# Changing an antibody Fv against a Streptomyces phosphopantetheine-binding protein

Target, a phosphopantetheine-binding protein from Streptomyces (possibly one domain of it): MERTRRIREMLEEQFLIEFDGELTGRSDLFKAGVIDSFGYVQLLSSIEQEFSIHLKDEDFLKNILTSLESIDAFVATKIAERDDR

Starting Fv, numbered sequentially along each chain: VH: EVQLQESGPSLVKPSQTLSLTCSVTGDFVNRGRWSWIRKFPGNKLEYMGYIDHNGSTNYHPSLKSRISITRDTSKNQHYLQLSSVTTEDTATYYCANIEKGYWGEGTLVTVSA VL: DIVLTQSPATLSVTPGDSVSLSCRASQSVDEYFHWYQQKSHESPRLLIKYADERMSGIPSRFSGSGSGTDFTLSINSVETEDFGMYFCQQIGSSPYTFGGGTKLEIK

Structure prediction before any mutation:
């Protein structure tokens, strides 16, 4: 809940959007024209700093995280990996 | 701090166009969605529509033939035009950014002969 | 259009009472739902966004819950400054709509 809210706020501020029933947490933000490749890299860097996690170079080169829900799930996995160390 | 202020006439005659201005300080009208809402006598609220950061608009279907929401980023203002008004358009008109919780003070517009 | 039905229309309470305000949507809006307070001669004030996210500056005695069609605004230990109108809003389907309001008044 708190992680999801923080990620949503980052998306809203960086890409100047507001989520509603037509641009939802499941919406593909690339197809919606919200995110481009440059914005994606900037978002992942902001996520690294916000959640104190480390993302591999391959994570920055992938475009499979296209929605709030997929980004949130990915960040949850990275936090769990960090905490298991 | 962010402030929104509505301005325009308080009295409009039937069949004329109602024109209102929302002046924004502390944020930018080309960021997010900027909306108009009106409150009728009897406390009924109606969401009229918005203009988003791309300049795209979304209007209430019942108003679509009569409404125009525009903006001027150099003045940091957005505007409402509602054509062919009747006495049933008498309401307090608010400009807002819903998600951020910014609302103007509202302006009462009376449509009367 | 999605109809939002607020109940009760009026709540008469003594300061210190705890209350719940209901808003029911005619179809699911998921979490795309907000609560507002409007006092006499004031603009609406956003209290809760996305069903349960309290806005900065809103006292912790306010909370929201629900998803889909049934939403609740709870006020624990009502204070004198809380009296006024409360509106719900859905942004799950265009056109966005508001409920008819619940008046919270002193008994």
């Amino acid at each position: 809940m708190e992680r999801t809210r923080r990620i949503r706020e980052m998306l809203e501020e960086q890409f100047l959007i507001e989520f509603d029933g037509e641009l939802t947490g499941r919406s593909d933000l690339f197809k919606a024209g919200v995110i481009d490749s440059f914005g994606y890299v900037q978002l992942l860097s902001s996520i690294e700093q916000e959640f104190s996690i480390h993302l591999k170079d391959e994570d920055f080169l992938k475009n499979i995280l296209t929605s709030l829900e997929s980004i949130d799930a990915f960040v949850a996995t990275k936090i769990a990996e960090r905490d298991d160390r | 701090e962010v402030q929104l202020q509505e301005s325009g006439p308080s009295l409009v005659k039937p069949s004329q166009t109602l024109s209102l201005t929302c002046s924004v300080t502390g944020d930018f009208v080309n960021r997010g969605r900027w909306s108009w809402i009106r409150k009728f006598p009897g406390n009924k609220l109606e969401y009229m529509g918005y203009i988003d950061h791309n300049g795209s608009t979304n209007y209430h279907p019942s108003l679509k033939s009569r409404i125009s929401i525009t903006r001027d980023t150099s003045k940091n203002q957005h505007y409402l035009q509602l054509s062919s008004v009747t006495t049933e358009d008498t309401a307090t008109y608010y400009c807002a950014n819903i998600e951020k919780g910014y609302w103007g003070e509202g302006t009462l517009v009376t449509v009367s002969a | 259009d999605i109809v939002l039905t607020q109940s009760p229309a009026t709540l008469s309470v003594t300061p210190g009472d705890s209350v719940s305000l209901s808003c029911r949507a005619s179809q699911s809006v998921d979490e795309y739902f907000h609560w507002y307070q409007q006092k006499s001669h004031e603009s609406p004030r956003l209290l809760i966004k996305y069903a349960d996210e309290r806005m900065s500056g809103i006292p912790s005695r306010f909370s929201g819950s629900g998803s889909g069609t049934d939403f609740t605004l709870s006020i624990n230990s009502v204070e004198t400054e809380d009296f006024g109108m409360y509106f719900c809003q859905q942004i799950g389907s265009s056109p966005y709509t508001f409920g008819g309001g619940t008046k919270l008044e002193i008994k």

Every structure and binding outcome here is predicted, and none has been measured.

## Trial 1: light-chain G92→T

Put simply, G92→T is predicted to make this binder hold the target far less tightly. In CDR-L3, G92 only grazes target G21, and with threonine no reliable docking emerges. The position may need glycine's small size or backbone freedom. The starting design remains the incumbent.

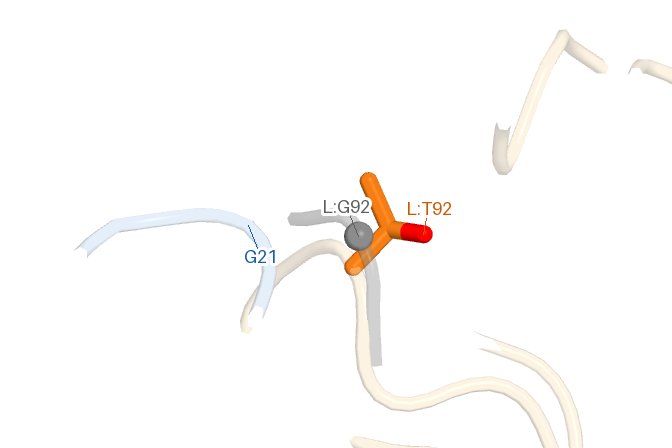
Light-chain G92→T near target G21, with the old side chain gray, the new one orange and target residues blue. Only one of the repeated predictions is pictured each time, with dashes for its possible hydrogen bonds; only those that persist from model to model count as bonds in the text.

## Trial 2: heavy-chain N54→D + light-chain I91→L

This variant is predicted to bind better and becomes the incumbent. Position 54, in CDR-H2, makes no lasting target contact as either residue. In CDR-L3, L91 keeps the backbone hydrogen bond to target G21 but loses isoleucine's packing against D20. These contacts do not explain the gain, and neither change can be credited alone.

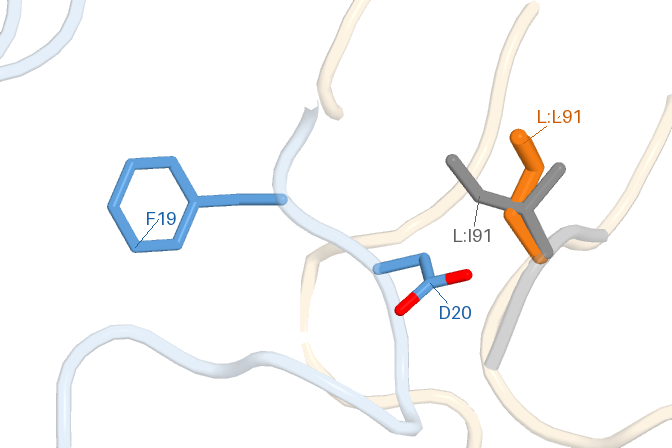
Light-chain I91→L beside target F19 and D20.

## Trial 3: heavy-chain D52→F

Swap in D52→F and the model gives a much weaker binder. D52, in CDR-H2, just brushes target L16. Phenylalanine might seem a good partner for leucine, but the variant has no dependable binding mode, perhaps because the ring does not fit. The incumbent stays.

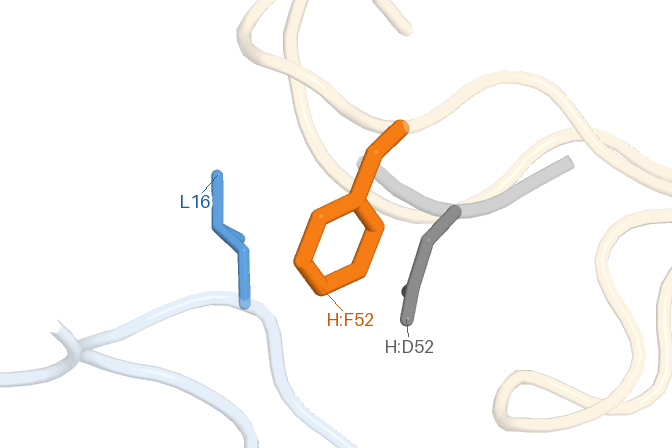
Heavy-chain D52→F near target L16.

## Trial 4: heavy-chain R33→K

Taken alone, R33→K is expected to bind about as tightly as the incumbent, which stays. In CDR-H1, lysine keeps arginine's salt bridge to target D20 and backbone hydrogen bond to E18, and trades packing on E18 for a bond to its backbone.

Heavy-chain G32 and N97 gain hydrogen bonds to the L16 backbone and E18, respectively, while heavy-chain H53 loses its bond to L16 and light-chain Y50 its bond to E12. The preserved positive charge probably accounts for the tie.

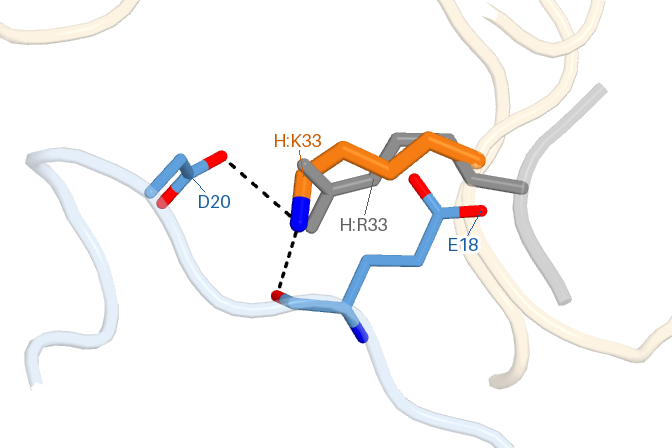
Heavy-chain R33→K with target E18 and D20.

## Trial 5: heavy-chain R31→F + G32→S

With both changes installed in CDR-H1, the binder is modelled as far inferior, and the incumbent stays. R31 forms a salt bridge with target E13 and rests against L16, while G32 lightly touches L16 and E18. The variant cannot be placed with confidence. Either the lost charge or the lost glycine could be responsible.

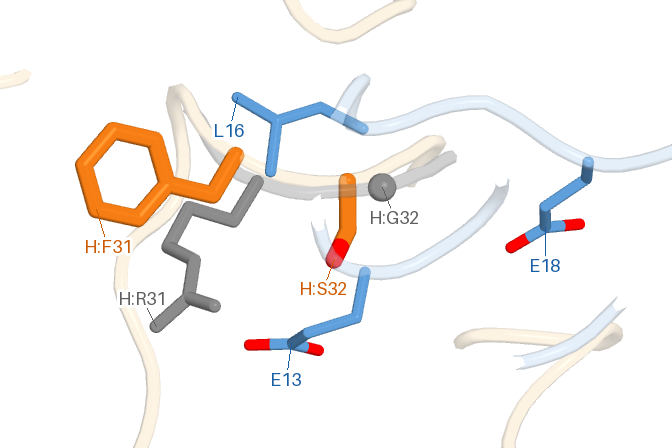
Heavy-chain R31→F + G32→S, overlaid on the earlier pose, with target E13, L16 and E18.

## Trial 6: light-chain L91→N

For this binder, L91→N greatly hinders predicted binding and is dropped. L91 hydrogen-bonds to target G21 through its backbone, which asparagine could also do, yet no convincing complex forms. A nonpolar side chain may help hold CDR-L3 in shape.

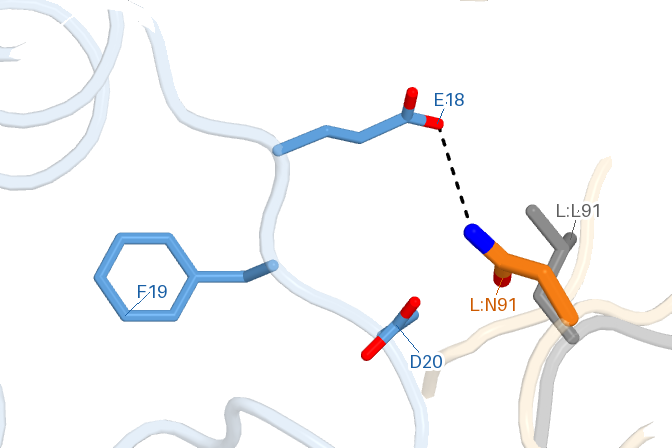
Light-chain L91→N beside target E18, F19 and D20.

## Trial 7: light-chain Y32→T

Y32→T is predicted to loosen the binder's grip sharply, so the incumbent stays. Y32, in CDR-L1, lies against target loop residues F19, D20, G21 and T24 and hydrogen-bonds to the G25 backbone. With threonine the docking becomes uncertain, probably because so short a side chain cannot cover that surface.

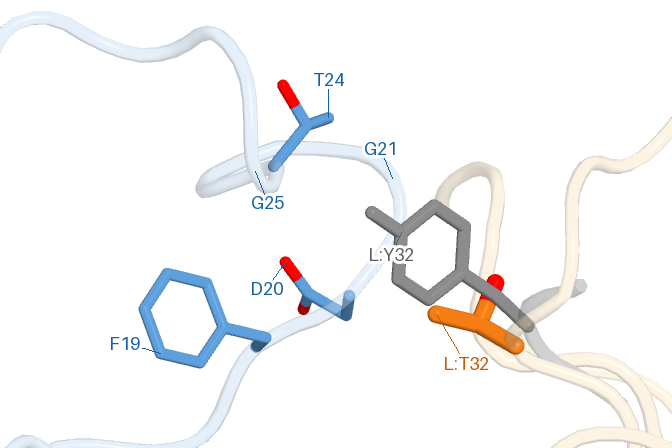
Light-chain Y32→T, overlaid on the earlier pose, with target F19, D20, G21, T24 and G25.

## Trial 8: light-chain Y32→H

The Y32→H variant binds far worse in the prediction and is set aside. Histidine retains an aromatic ring but yields no trustworthy pose. Together with threonine, it suggests that covering the target loop and reaching G25 take tyrosine's larger ring and hydroxyl.

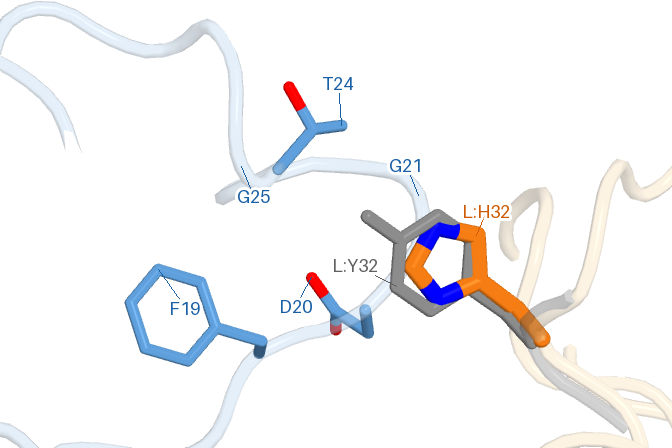
Light-chain Y32→H, overlaid on the earlier pose, with target F19, D20, G21, T24 and G25.

## Trial 9: light-chain L91→R

Swap in L91→R and the binder is computed to be weaker, leaving the incumbent in place. The backbone bond to target G21 survives, but arginine gains no salt bridge with nearby D20. As with asparagine, a polar side chain seems less suitable here than leucine.

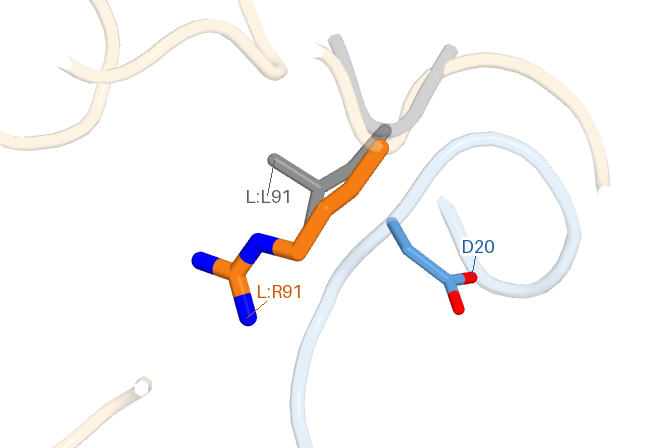
Light-chain L91→R near target D20.

## Trial 10: heavy-chain N97→H

On its own, N97→H is expected to bind more tightly, and it joins the incumbent. In CDR-H3, asparagine makes only glancing contact with target E18, whereas histidine hydrogen-bonds to it. The ring may present a better-placed donor to the carboxylate, outweighing the loss of light-chain Y50's bond to E12.

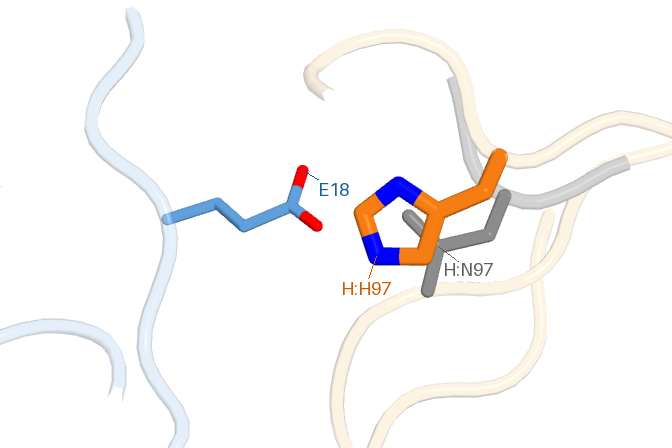
Heavy-chain N97→H beside target E18.

## Trial 11: light-chain D30→E

With D30→E installed, the binder is modelled as roughly equivalent, and the incumbent keeps D30. Both acids form a salt bridge from CDR-L1 to target R26, suggesting that this pairing tolerates the extra length.

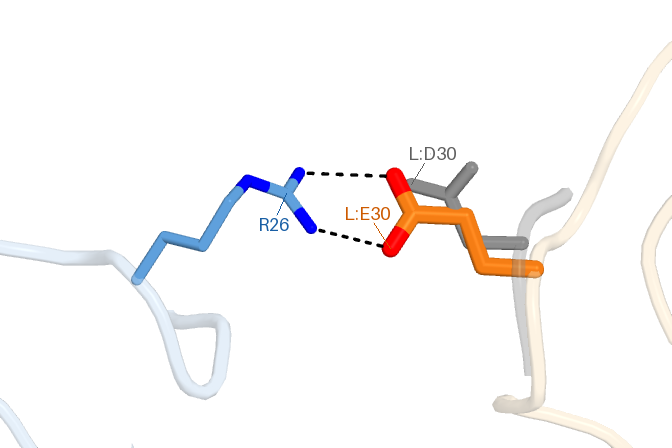
Light-chain D30→E with target R26.

## Trial 12: heavy-chain E99→R

For this binder, E99→R helps predicted binding and is carried forward. E99, in CDR-H3, pairs with target R8 but sits close to the like charges of E12 and E18. Arginine gives up R8, and instead packs against both glutamates and forms salt bridges with them. Turning repulsion into attraction probably drives the gain.

Neighbouring contacts also shift. Heavy-chain K100 takes over the E13 salt bridge from R31, while heavy-chain H97 and the R33 backbone lose their hydrogen bonds to E18.

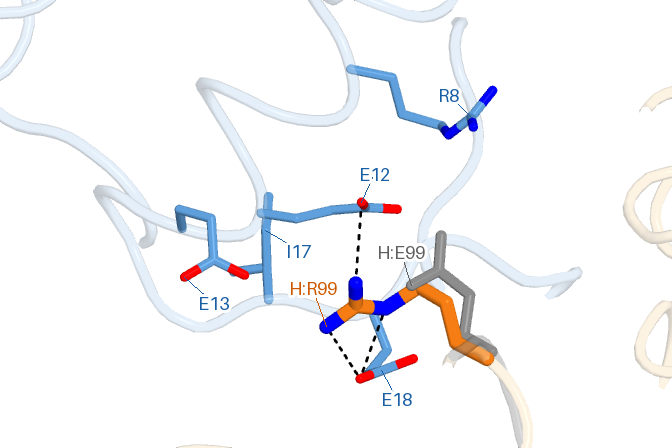
Heavy-chain E99→R among target R8, E12, E13, I17 and E18.

## Trial 13: heavy-chain R33→G

Put simply, R33→G is predicted to weaken binding severely, and it is not kept. Glycine removes the side chain that packs against target E18 and pairs with D20, and no reliable pose remains. Given lysine's tie, a long, positive side chain appears to be what matters.

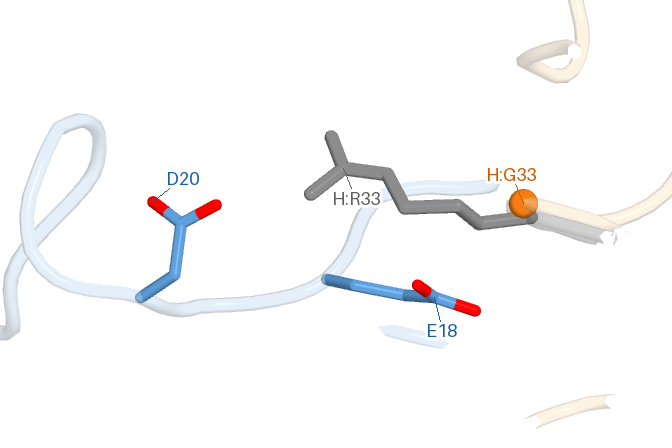
Heavy-chain R33→G with target E18 and D20.

## Trial 14: light-chain S94→M

The S94→M variant is expected to bind about as well, so the incumbent stays. Serine, in CDR-L3, only skims target E22, and methionine finds no consistent partner. This position seems to contribute little.

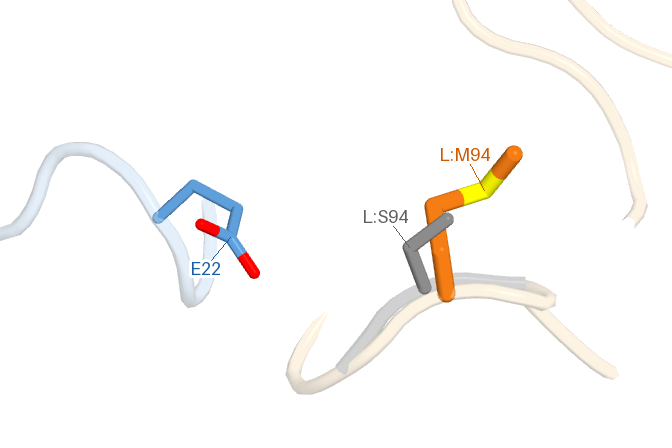
Light-chain S94→M near target E22.

## Trial 15: heavy-chain R33→S + light-chain L91→I

Swap in this pair and the model gives a far weaker binder with no settled docking, so the incumbent stays. Serine cannot reproduce R33's salt bridge to target D20, while isoleucine made the same backbone bond to G21 as leucine in the starting design. That makes R33→S the likelier cause, though the trial does not separate them.

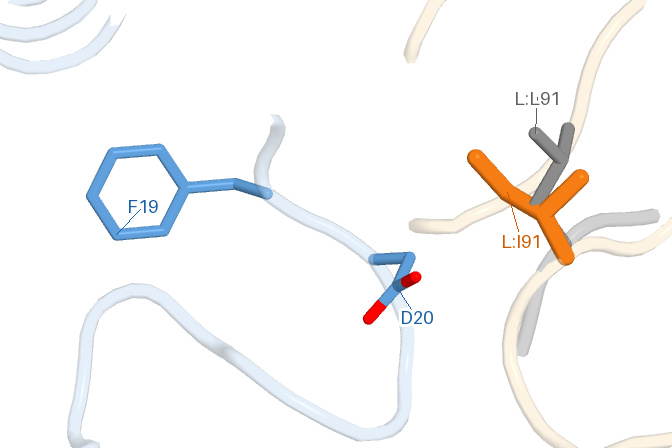
Light-chain L91→I beside target F19 and D20.

## Trial 16: heavy-chain R33→I + H53→R

Taken together, these changes are expected to bind far less tightly and are not adopted. Isoleucine removes the charge facing target D20, and arginine replaces a CDR-H2 histidine that packs against L16 and hydrogen-bonds to its backbone. No confident complex results. Losing R33 could be enough, so the effect of H53→R remains unknown.

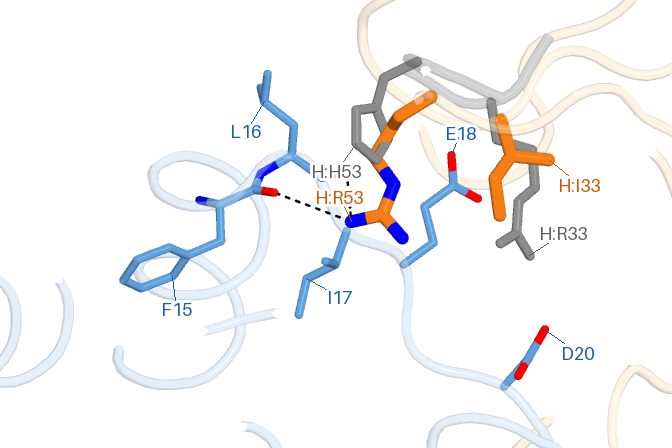
Heavy-chain R33→I + H53→R with target F15, L16, I17, E18 and D20.

## The final design

The best design carries heavy-chain N54→D + N97→H + E99→R and light-chain I91→L. It is predicted to bind far better than the start, with a confidently modelled interface.

Final sequence: VH: EVQLQESGPSLVKPSQTLSLTCSVTGDFVNRGRWSWIRKFPGNKLEYMGYIDHDGSTNYHPSLKSRISITRDTSKNQHYLQLSSVTTEDTATYYCAHIRKGYWGEGTLVTVSA VL: DIVLTQSPATLSVTPGDSVSLSCRASQSVDEYFHWYQQKSHESPRLLIKYADERMSGIPSRFSGSGSGTDFTLSINSVETEDFGMYFCQQLGSSPYTFGGGTKLEIK

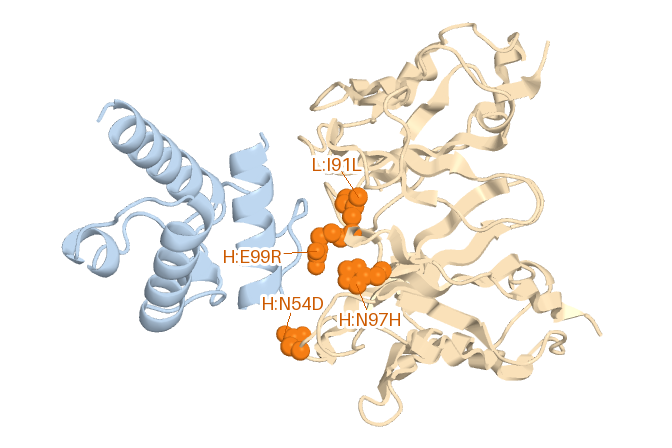
The whole final complex, with the target pale blue, the binder pale orange and side chains that differ from the start as orange spheres.

## What this target wants from a binder

The predictions favor positive heavy-chain side chains facing the acidic residues of the target's helix and adjoining loop: arginine or lysine at 33 for D20, arginine at 99 for E12 and E18, and K100 for E13. Heavy-chain R31 and H53 cover L16. Histidine is favored at heavy-chain 97, although its bond to E18 does not persist.

On the light chain, they favor tyrosine at 32 across the F19–G25 loop, a nonpolar residue such as leucine at 91, and glycine at 92. Either acid serves at 30, opposite R26. Light-chain Y50, E53 and Y96 go untested, but Y50 contacts target R8 and F19, E53 contacts R5 and R8, and Y96 contacts D20.

The predictions argue against removing the charge at heavy-chain 33, a bulky ring at heavy-chain 52, an acid at heavy-chain 99, smaller residues at light-chain 32 and polar ones at light-chain 91.